Designing a minibinder against an RNA 2',3'-cyclic phosphodiesterase

The starting design is a three-helix minibinder of 65 residues, set against the RNA 2',3'-cyclic phosphodiesterase of Photobacterium aquae.

Target: MKEKKQRLFFALEPDKNSADYPKLRQTLSGLPRNCRPVPVDNLHLTLAFVGSVAPAVRQSLERSAARIAPVPQFHICLDQLGYWARSRILWLGTSSPPPALQDLASQLRDTTAACGLPTEHRPYLPHITLAKSVPGKPTPPVSTLPLRFHFRRFGLYISEPAPHGGSVRYTCIADWPLAPN

Starting binder: MIDFRDYLRDVARRARRAMERSRGPARREFERLLEALEGDGFSLPPTALERLAMDLEHLIDRAEA

A model of the two together, with the target as the first chain:
């Protein structure tokens, strides 16, 4: 039997205690009836795709993530509602990606590449997926945007299937601080 | 350095093999995800392709369990 591989990604999680977290929940509540909202506990902003890896590669990723050059804490202003029609994914984005966020994603992409994993060369697009199977781009409720979040840490997450089908569960398995500033 | 597009092509190949052994809802889910992934030569933004690839890999594992 081969070692069991784990599906991993680096990400940021919106702080449930932030002032705008209730507005994020409100945005989910206003979605079209015939869609699949992302469970609140799975909401995240992906930094870098890792993919399916063996435990030894995971250990290497954790060591390398601990050694990235310091990235300061930052705020994000989520002020755009986006929709990818082909995949039917509705998402929140930013018109003003913080430079620290771009730096963090770039360093984590380099980390995954150094571990021999697939590398994406196209520009990083920060976003939070809100819902799948969305039949068309809804008119955004202006009163719920923008949403602001402060990120103080980043994490490595595992994606596991839920027991009775349909959805996945994301769990943080390691995390690291961003630099104070 | 492994090209991400080559990775996506590999995921699609593996998914088709697993789909061949699948029936009903699982087979339809493979078909839906593969169509979304491969449409217009992997033209979706990278993060959408990454999510689709991850979903396909989960489905492959479920089919091969």
């Amino acid at each position: 039997m081969k070692e069991k591989k784990q599906r991993l990604f680096f990400a940021l999680e919106p702080d449930k205690n932030s002032a705008d977290y209730p507005k994020l929940r409100q945005t989910l509540s206003g979605l079209p009836r015939n869609c699949r909202p992302v469970p609140v506990d799975n909401l995240h902003l992906t930094l870098a795709f890792v993919g399916s890896v063996a435990p030894a590669v995971r250990q290497s990723l954790e060591r390398s993530a601990a050694r990235i050059a310091p990235v300061p804490q930052f705020h994000i202003c989520l002020d755009q509602l986006g929709y990818w029609a082909r995949s039917r994914i509705l998402w929140l984005g930013t018109s003003s990606p913080p430079p620290a966020l771009q730096d963090l994603a770039s360093q984590l992409r380099d980390t995954t590449a150094a571990c021999g994993l697939p590398t994406e060369h196209r520009p990083y697009l920060p976003h939070i997926t809100l819902a799948k199977s969305v039949p068309g781009k809804p008119t955004p409720p202006v009163s719920t945007l923008p949403l602001r979040f402060h990120f103080r840490r980043f994490g490595l997450y595992i994606s596991e299937p839920a027991p009775h089908g349909g959805s996945v569960r994301y769990t943080c398995i390691a995390d690291w601080p961003l630099a104070p500033n | 350095m492994i090209d991400f597009r080559d990775y996506l092509r590999d995921v699609a190949r593996r998914a088709r093999r697993a789909m061949e052994r699948s029936r009903g809802p699982a087979r339809r889910e493979f078909e839906r995800l593969l169509e979304a992934l491969e449409g217009d030569g992997f033209s979706l933004p990278p993060t959408a392709l990454e999510r689709l690839a991850m979903d396909l890999e989960h489905l492959i594992d479920r089919a091969e369990a």

Helix 3 makes most of the contacts, lying across target strands that carry R7, F9, F49 and W84. The binder's N-terminus rests near target P118 and T119, while helix 2 reaches target R86. All structures and binding outcomes here are computational estimates, and none has been measured. Each mutant is made from, and compared with, the best design so far, called the incumbent.

Due to I2S/P45F/E57L, the predicted interaction is undermined. In the incumbent, I2 touches target P118, loop residue P45 rests on target W84, and E57 forms a salt bridge with target R7. Leucine cannot keep that bridge, but the mutant has no reliable pose, so the cause stays open.

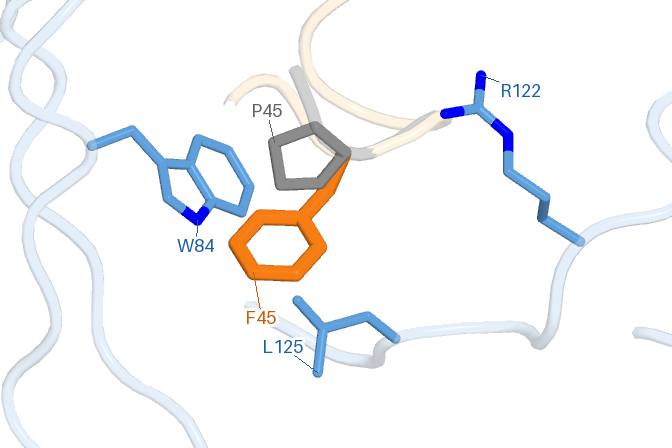
P45F overlaid on the incumbent's pose near target W84, R122 and L125, with the old side chain gray, the new one orange and target residues blue. Dashes in these pictures mark polar contacts in a single prediction; the text goes by what most predictions agree on, which may be fewer bonds.

Predicted engagement of the target by the E57Q/H58R/D61G mutant wanes, and its placement is uncertain. These helix 3 mutations remove the acids that pair with target R7 and put a positive charge beside it, where H58 hydrogen bonds to target S159. Repulsion is a plausible explanation.

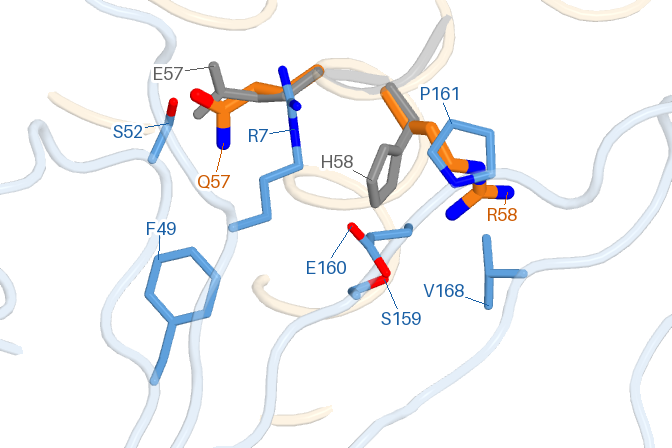
H58R and E57Q overlaid on the incumbent's pose near target R7, S159 and E160.

Applied to this binder, F42H/P46S is predicted to be roughly neutral. Loop residue F42 only grazes target R122, and histidine finds no lasting partner. At the start of helix 3, serine keeps proline's contact with target E120 and trades target R122 for a hydrogen bond to target R109. Neither original ring seems essential.

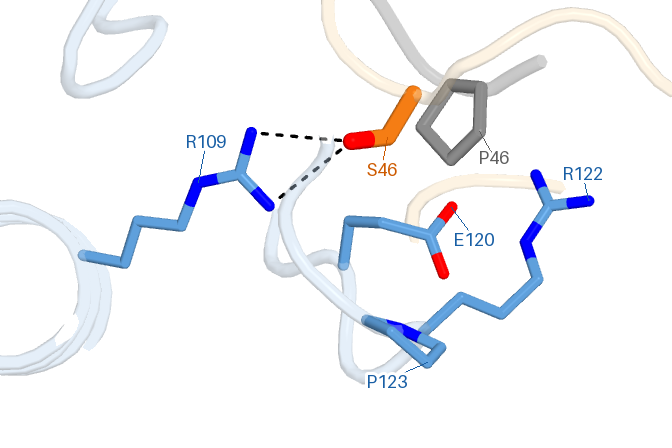
P46S with target R109, E120 and R122.

Due to M1Y/P45R/E50R, the modelled interaction weakens, leaving no dependable pose. The incumbent's M1 touches target A113 and T119, P45 meets target W84, and E50 lies against target F49. Added arginines may suit this basic surface poorly, though their effect cannot be separated from the tyrosine's.

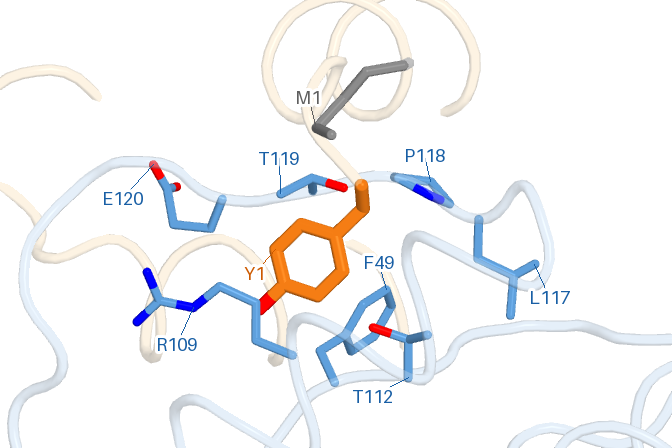
M1Y overlaid on the incumbent's pose near target P118, T119 and E120.

Engagement by the R5Q/F42K mutant is expected to persist about unchanged. Glutamine removes a positive charge in helix 1 near target R122, while K42 hydrogen bonds to that arginine through its own backbone. Any relief from repulsion may be small, or offset by the new lysine.

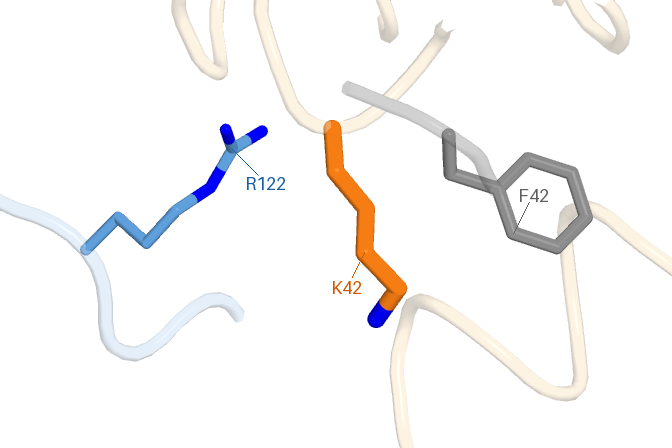
F42K beside target R122.

F4L/E57K is predicted to be detrimental to binding. F4, in helix 1, rests against target F49 and E120, and leucine offers less surface. Lysine reverses the charge facing target R7, which could turn attraction into repulsion. The mutant cannot be placed reliably enough to confirm either idea.

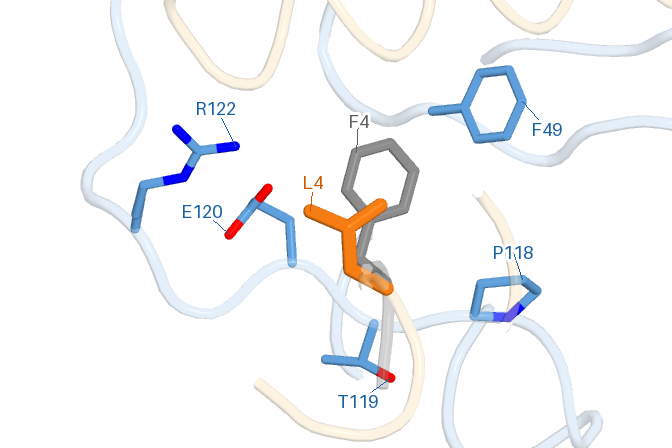
F4L overlaid on the incumbent's pose near target F49, T119 and E120.

With I2R/D61E, the computed interaction is essentially undisturbed. R2 merely brushes the target loop around P118, losing isoleucine's packing and the backbone hydrogen bond to target T119. E61 retains the salt bridge to target R7, while binder E57 gives up its own and bonds to target S52. One acid may suffice here.

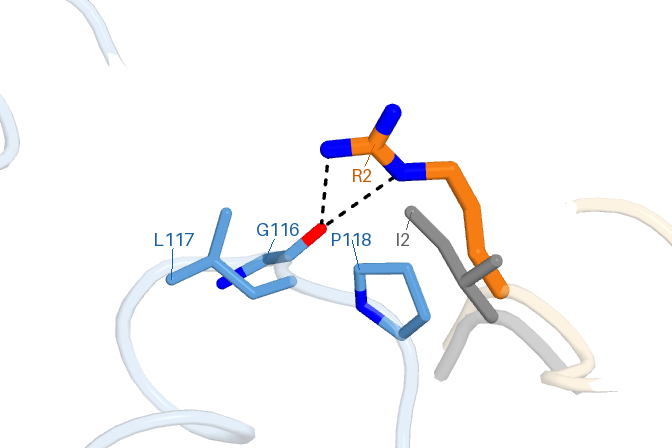
I2R beside target G116, L117 and P118.

Engagement by the F4M/P46E mutant declines in the prediction, with no trustworthy pose. Methionine replaces the ring against target F49, and glutamate brings a negative charge to a position touching target E120. Either lost packing or repulsion could be responsible.

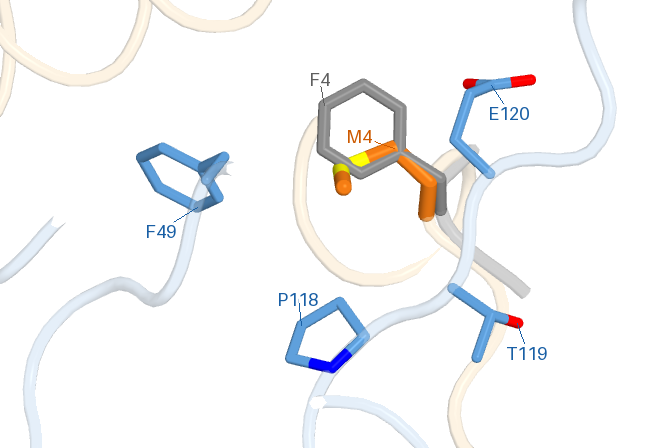
F4M with target F49, P118, T119 and E120.

Applied to the starting binder, P46A/H58N is predicted to be strongly beneficial, and this mutant becomes the incumbent. Alanine keeps the contact with target E120. Asparagine preserves histidine's hydrogen bonds to target S159, adds bonding to target R7 and reaches target P161; its compact amide, both donor and acceptor, seems well suited to this polar site. Helix 2 gains contacts too, including a salt bridge from E35 to target R88, while the N-terminus loosens. Neither mutation can take sole credit.

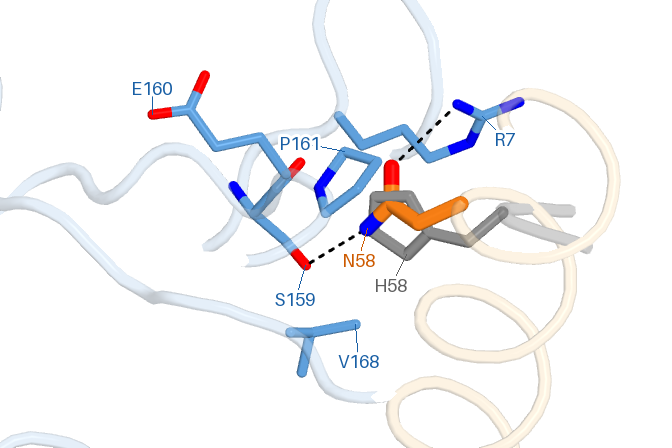
H58N among target R7, S159, E160, P161 and V168.

Due to F4W/L44K/L59M, the predicted interaction is severely undermined, and no pose is convincing. F4 touches target E120, L59 in helix 3 touches target G166, and loop residue L44 lies against target W84 and S87. Tryptophan adds bulk, while lysine puts a charge on a hydrophobic contact; either may be costly.

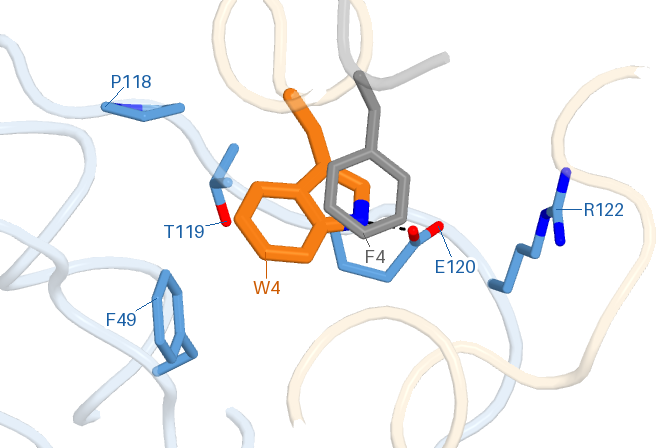
F4W near target F49, E120 and R122.

Modelled engagement by the E29W/L44E/L59T mutant falls sharply, again without a settled pose. Tryptophan removes the helix 2 salt bridge to target R36, and threonine shortens the side chain at target G166. The opposite charge at binder position 44 offers no rescue, hinting that target W84 prefers a nonpolar neighbour.

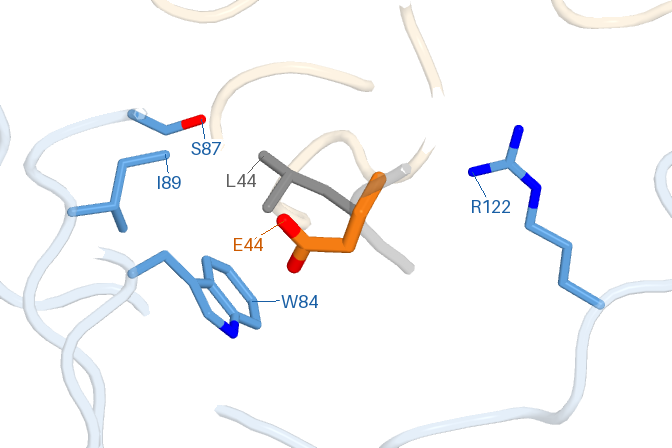
L44E overlaid on the incumbent's pose near target W84, S87 and I89.

D40H/L44Y/R51K is predicted to be highly detrimental, and the binder's position becomes uncertain. D40 had paired with target R86 and bonded to target S87, while R51 in helix 3 had bonded to target T46 and Y170. Every replacement of binder L44 has accompanied a large loss, though always alongside other mutations.

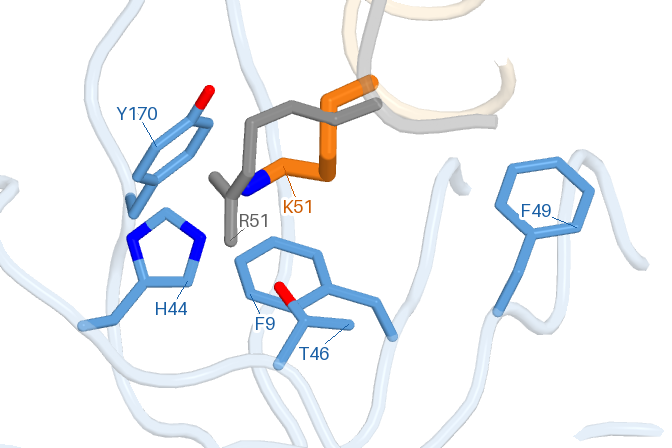
R51K among target F9, H44, T46, F49 and Y170.

Due to I2S/G39E, the computed interaction is greatly weakened. Serine gains a hydrogen bond to the backbone of target G116, and E39 keeps glycine's backbone bond to target R86. However, the pose shifts, and helix 2 loses contacts with target R36, R88 and K132. Those losses seem to outweigh the gains near the N-terminus.

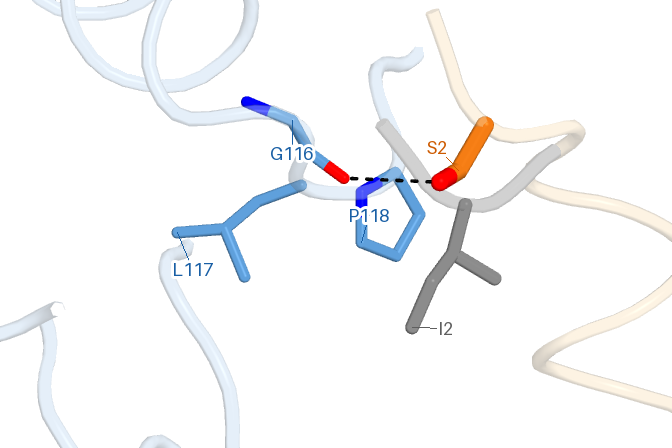
I2S near target G116, L117 and P118, with the old binder laid onto the new pose.

Predicted engagement by the R32D/E50Q mutant intensifies, making it the incumbent. R32 in helix 2 had faced the like charge of target R36; aspartate instead forms a salt bridge with it and hydrogen bonds to target S133. Q50 stays against target F49, and binder D55 gains a bridge to target K132. The charge reversal is the likelier cause, though it is not tested alone.

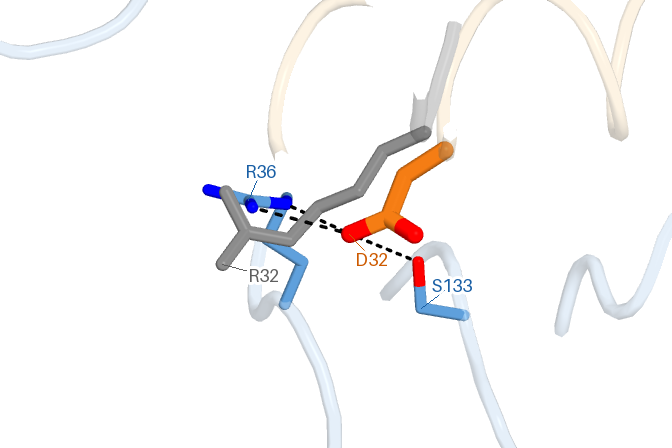
R32D with target R36 and S133.

Applied to the new incumbent, Q50Y/D55I is predicted to be detrimental. Tyrosine keeps target F49 and adds packing and a backbone bond at target P118. Isoleucine still touches target V168 but loses aspartate's salt bridge to target K132 and hydrogen bond to target Y170. The added packing apparently cannot repay these polar losses in helix 3.

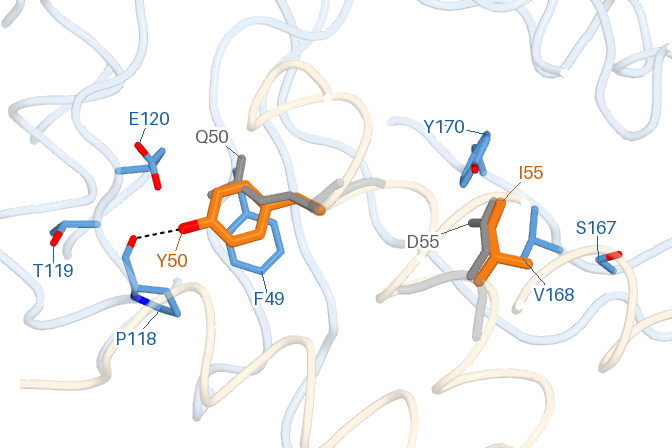
D55I and Q50Y with target F49, P118, V168 and Y170.

Due to D3S/E29D/R51E, the predicted interaction is reinforced, and all three mutations are carried forward. Binder position 3 has no lasting contact before or after. D29 gives up target S167 and forms a salt bridge with target R36. E51 exchanges arginine's contacts with target F9, T46 and Y170 for a hydrogen bond to target H44. Although binder D55 loses its bridge to target K132, replacing arginine with an acid may better complement this basic surface.

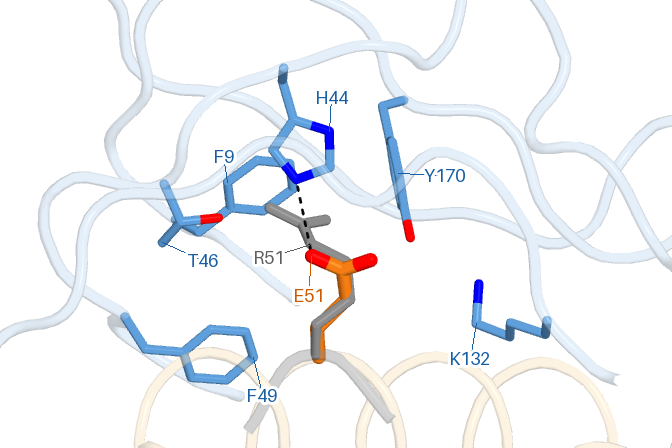
R51E among target F9, H44, T46, K132 and Y170.

Engagement by the F4L/R5L/A48M mutant is computed to stay about the same, so the incumbent stands. L4 loses target E120, and L5 removes the like charge near target R122. In helix 3, methionine extends alanine's contact with target W84 to target I89 and H127, without net benefit. Tolerance of F4L here suggests that E57K drove their earlier joint loss, although the background differs.

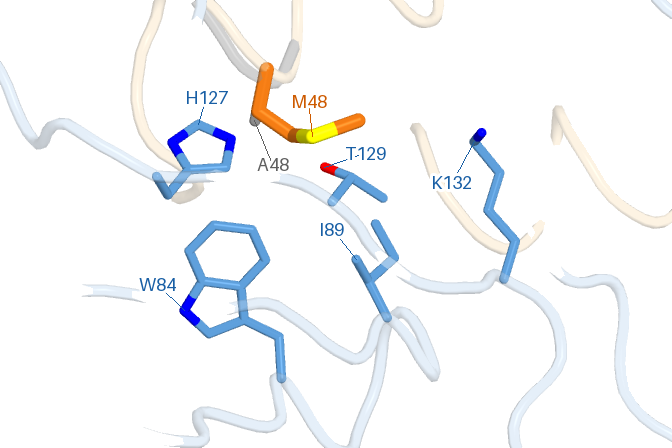
A48M among target W84, I89 and H127.

The best design carries D3S/E29D/R32D/P46A/E50Q/R51E/H58N. It has a confidently modelled interface and is predicted to bind far better than the start.

Final binder: MISFRDYLRDVARRARRAMERSRGPARRDFEDLLEALEGDGFSLPATALQELAMDLENLIDRAEA

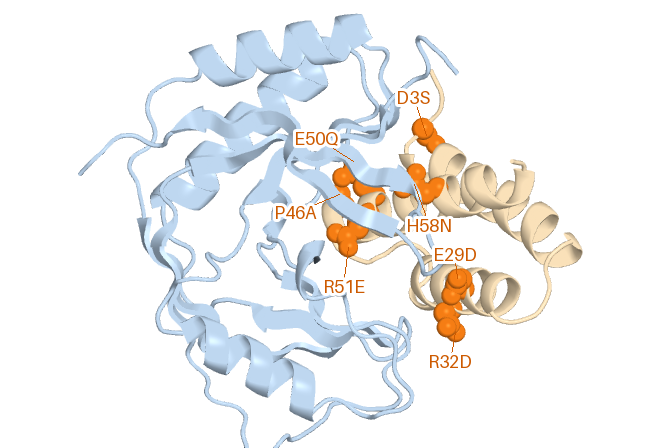
The final complex, with the target pale blue, the binder pale orange and side chains that differ from the start as orange spheres.

The predictions favor a binder that meets this target's basic residues with acids: binder D29 and D32 at target R36, E35 at target R88, D40 near target R86, and E57 and D61 around target R7. Along helix 3, they favor polar partners, with N58 at target R7 and S159, D55 at target Y170, and E51 at target H44. Nonpolar contact comes from binder L44, P45 and A48 on target W84, and from binder M54, never varied, on target F9 and F49. A small residue suits binder position 46, while positions 5 and 42 appear tolerant.

The predictions argue against positive charges facing target R7 or R36, charged or aromatic replacements for binder L44, and trading polar bonds or the seating of helix 2 for peripheral contacts. Since every mutant combines mutations, these preferences remain inferences.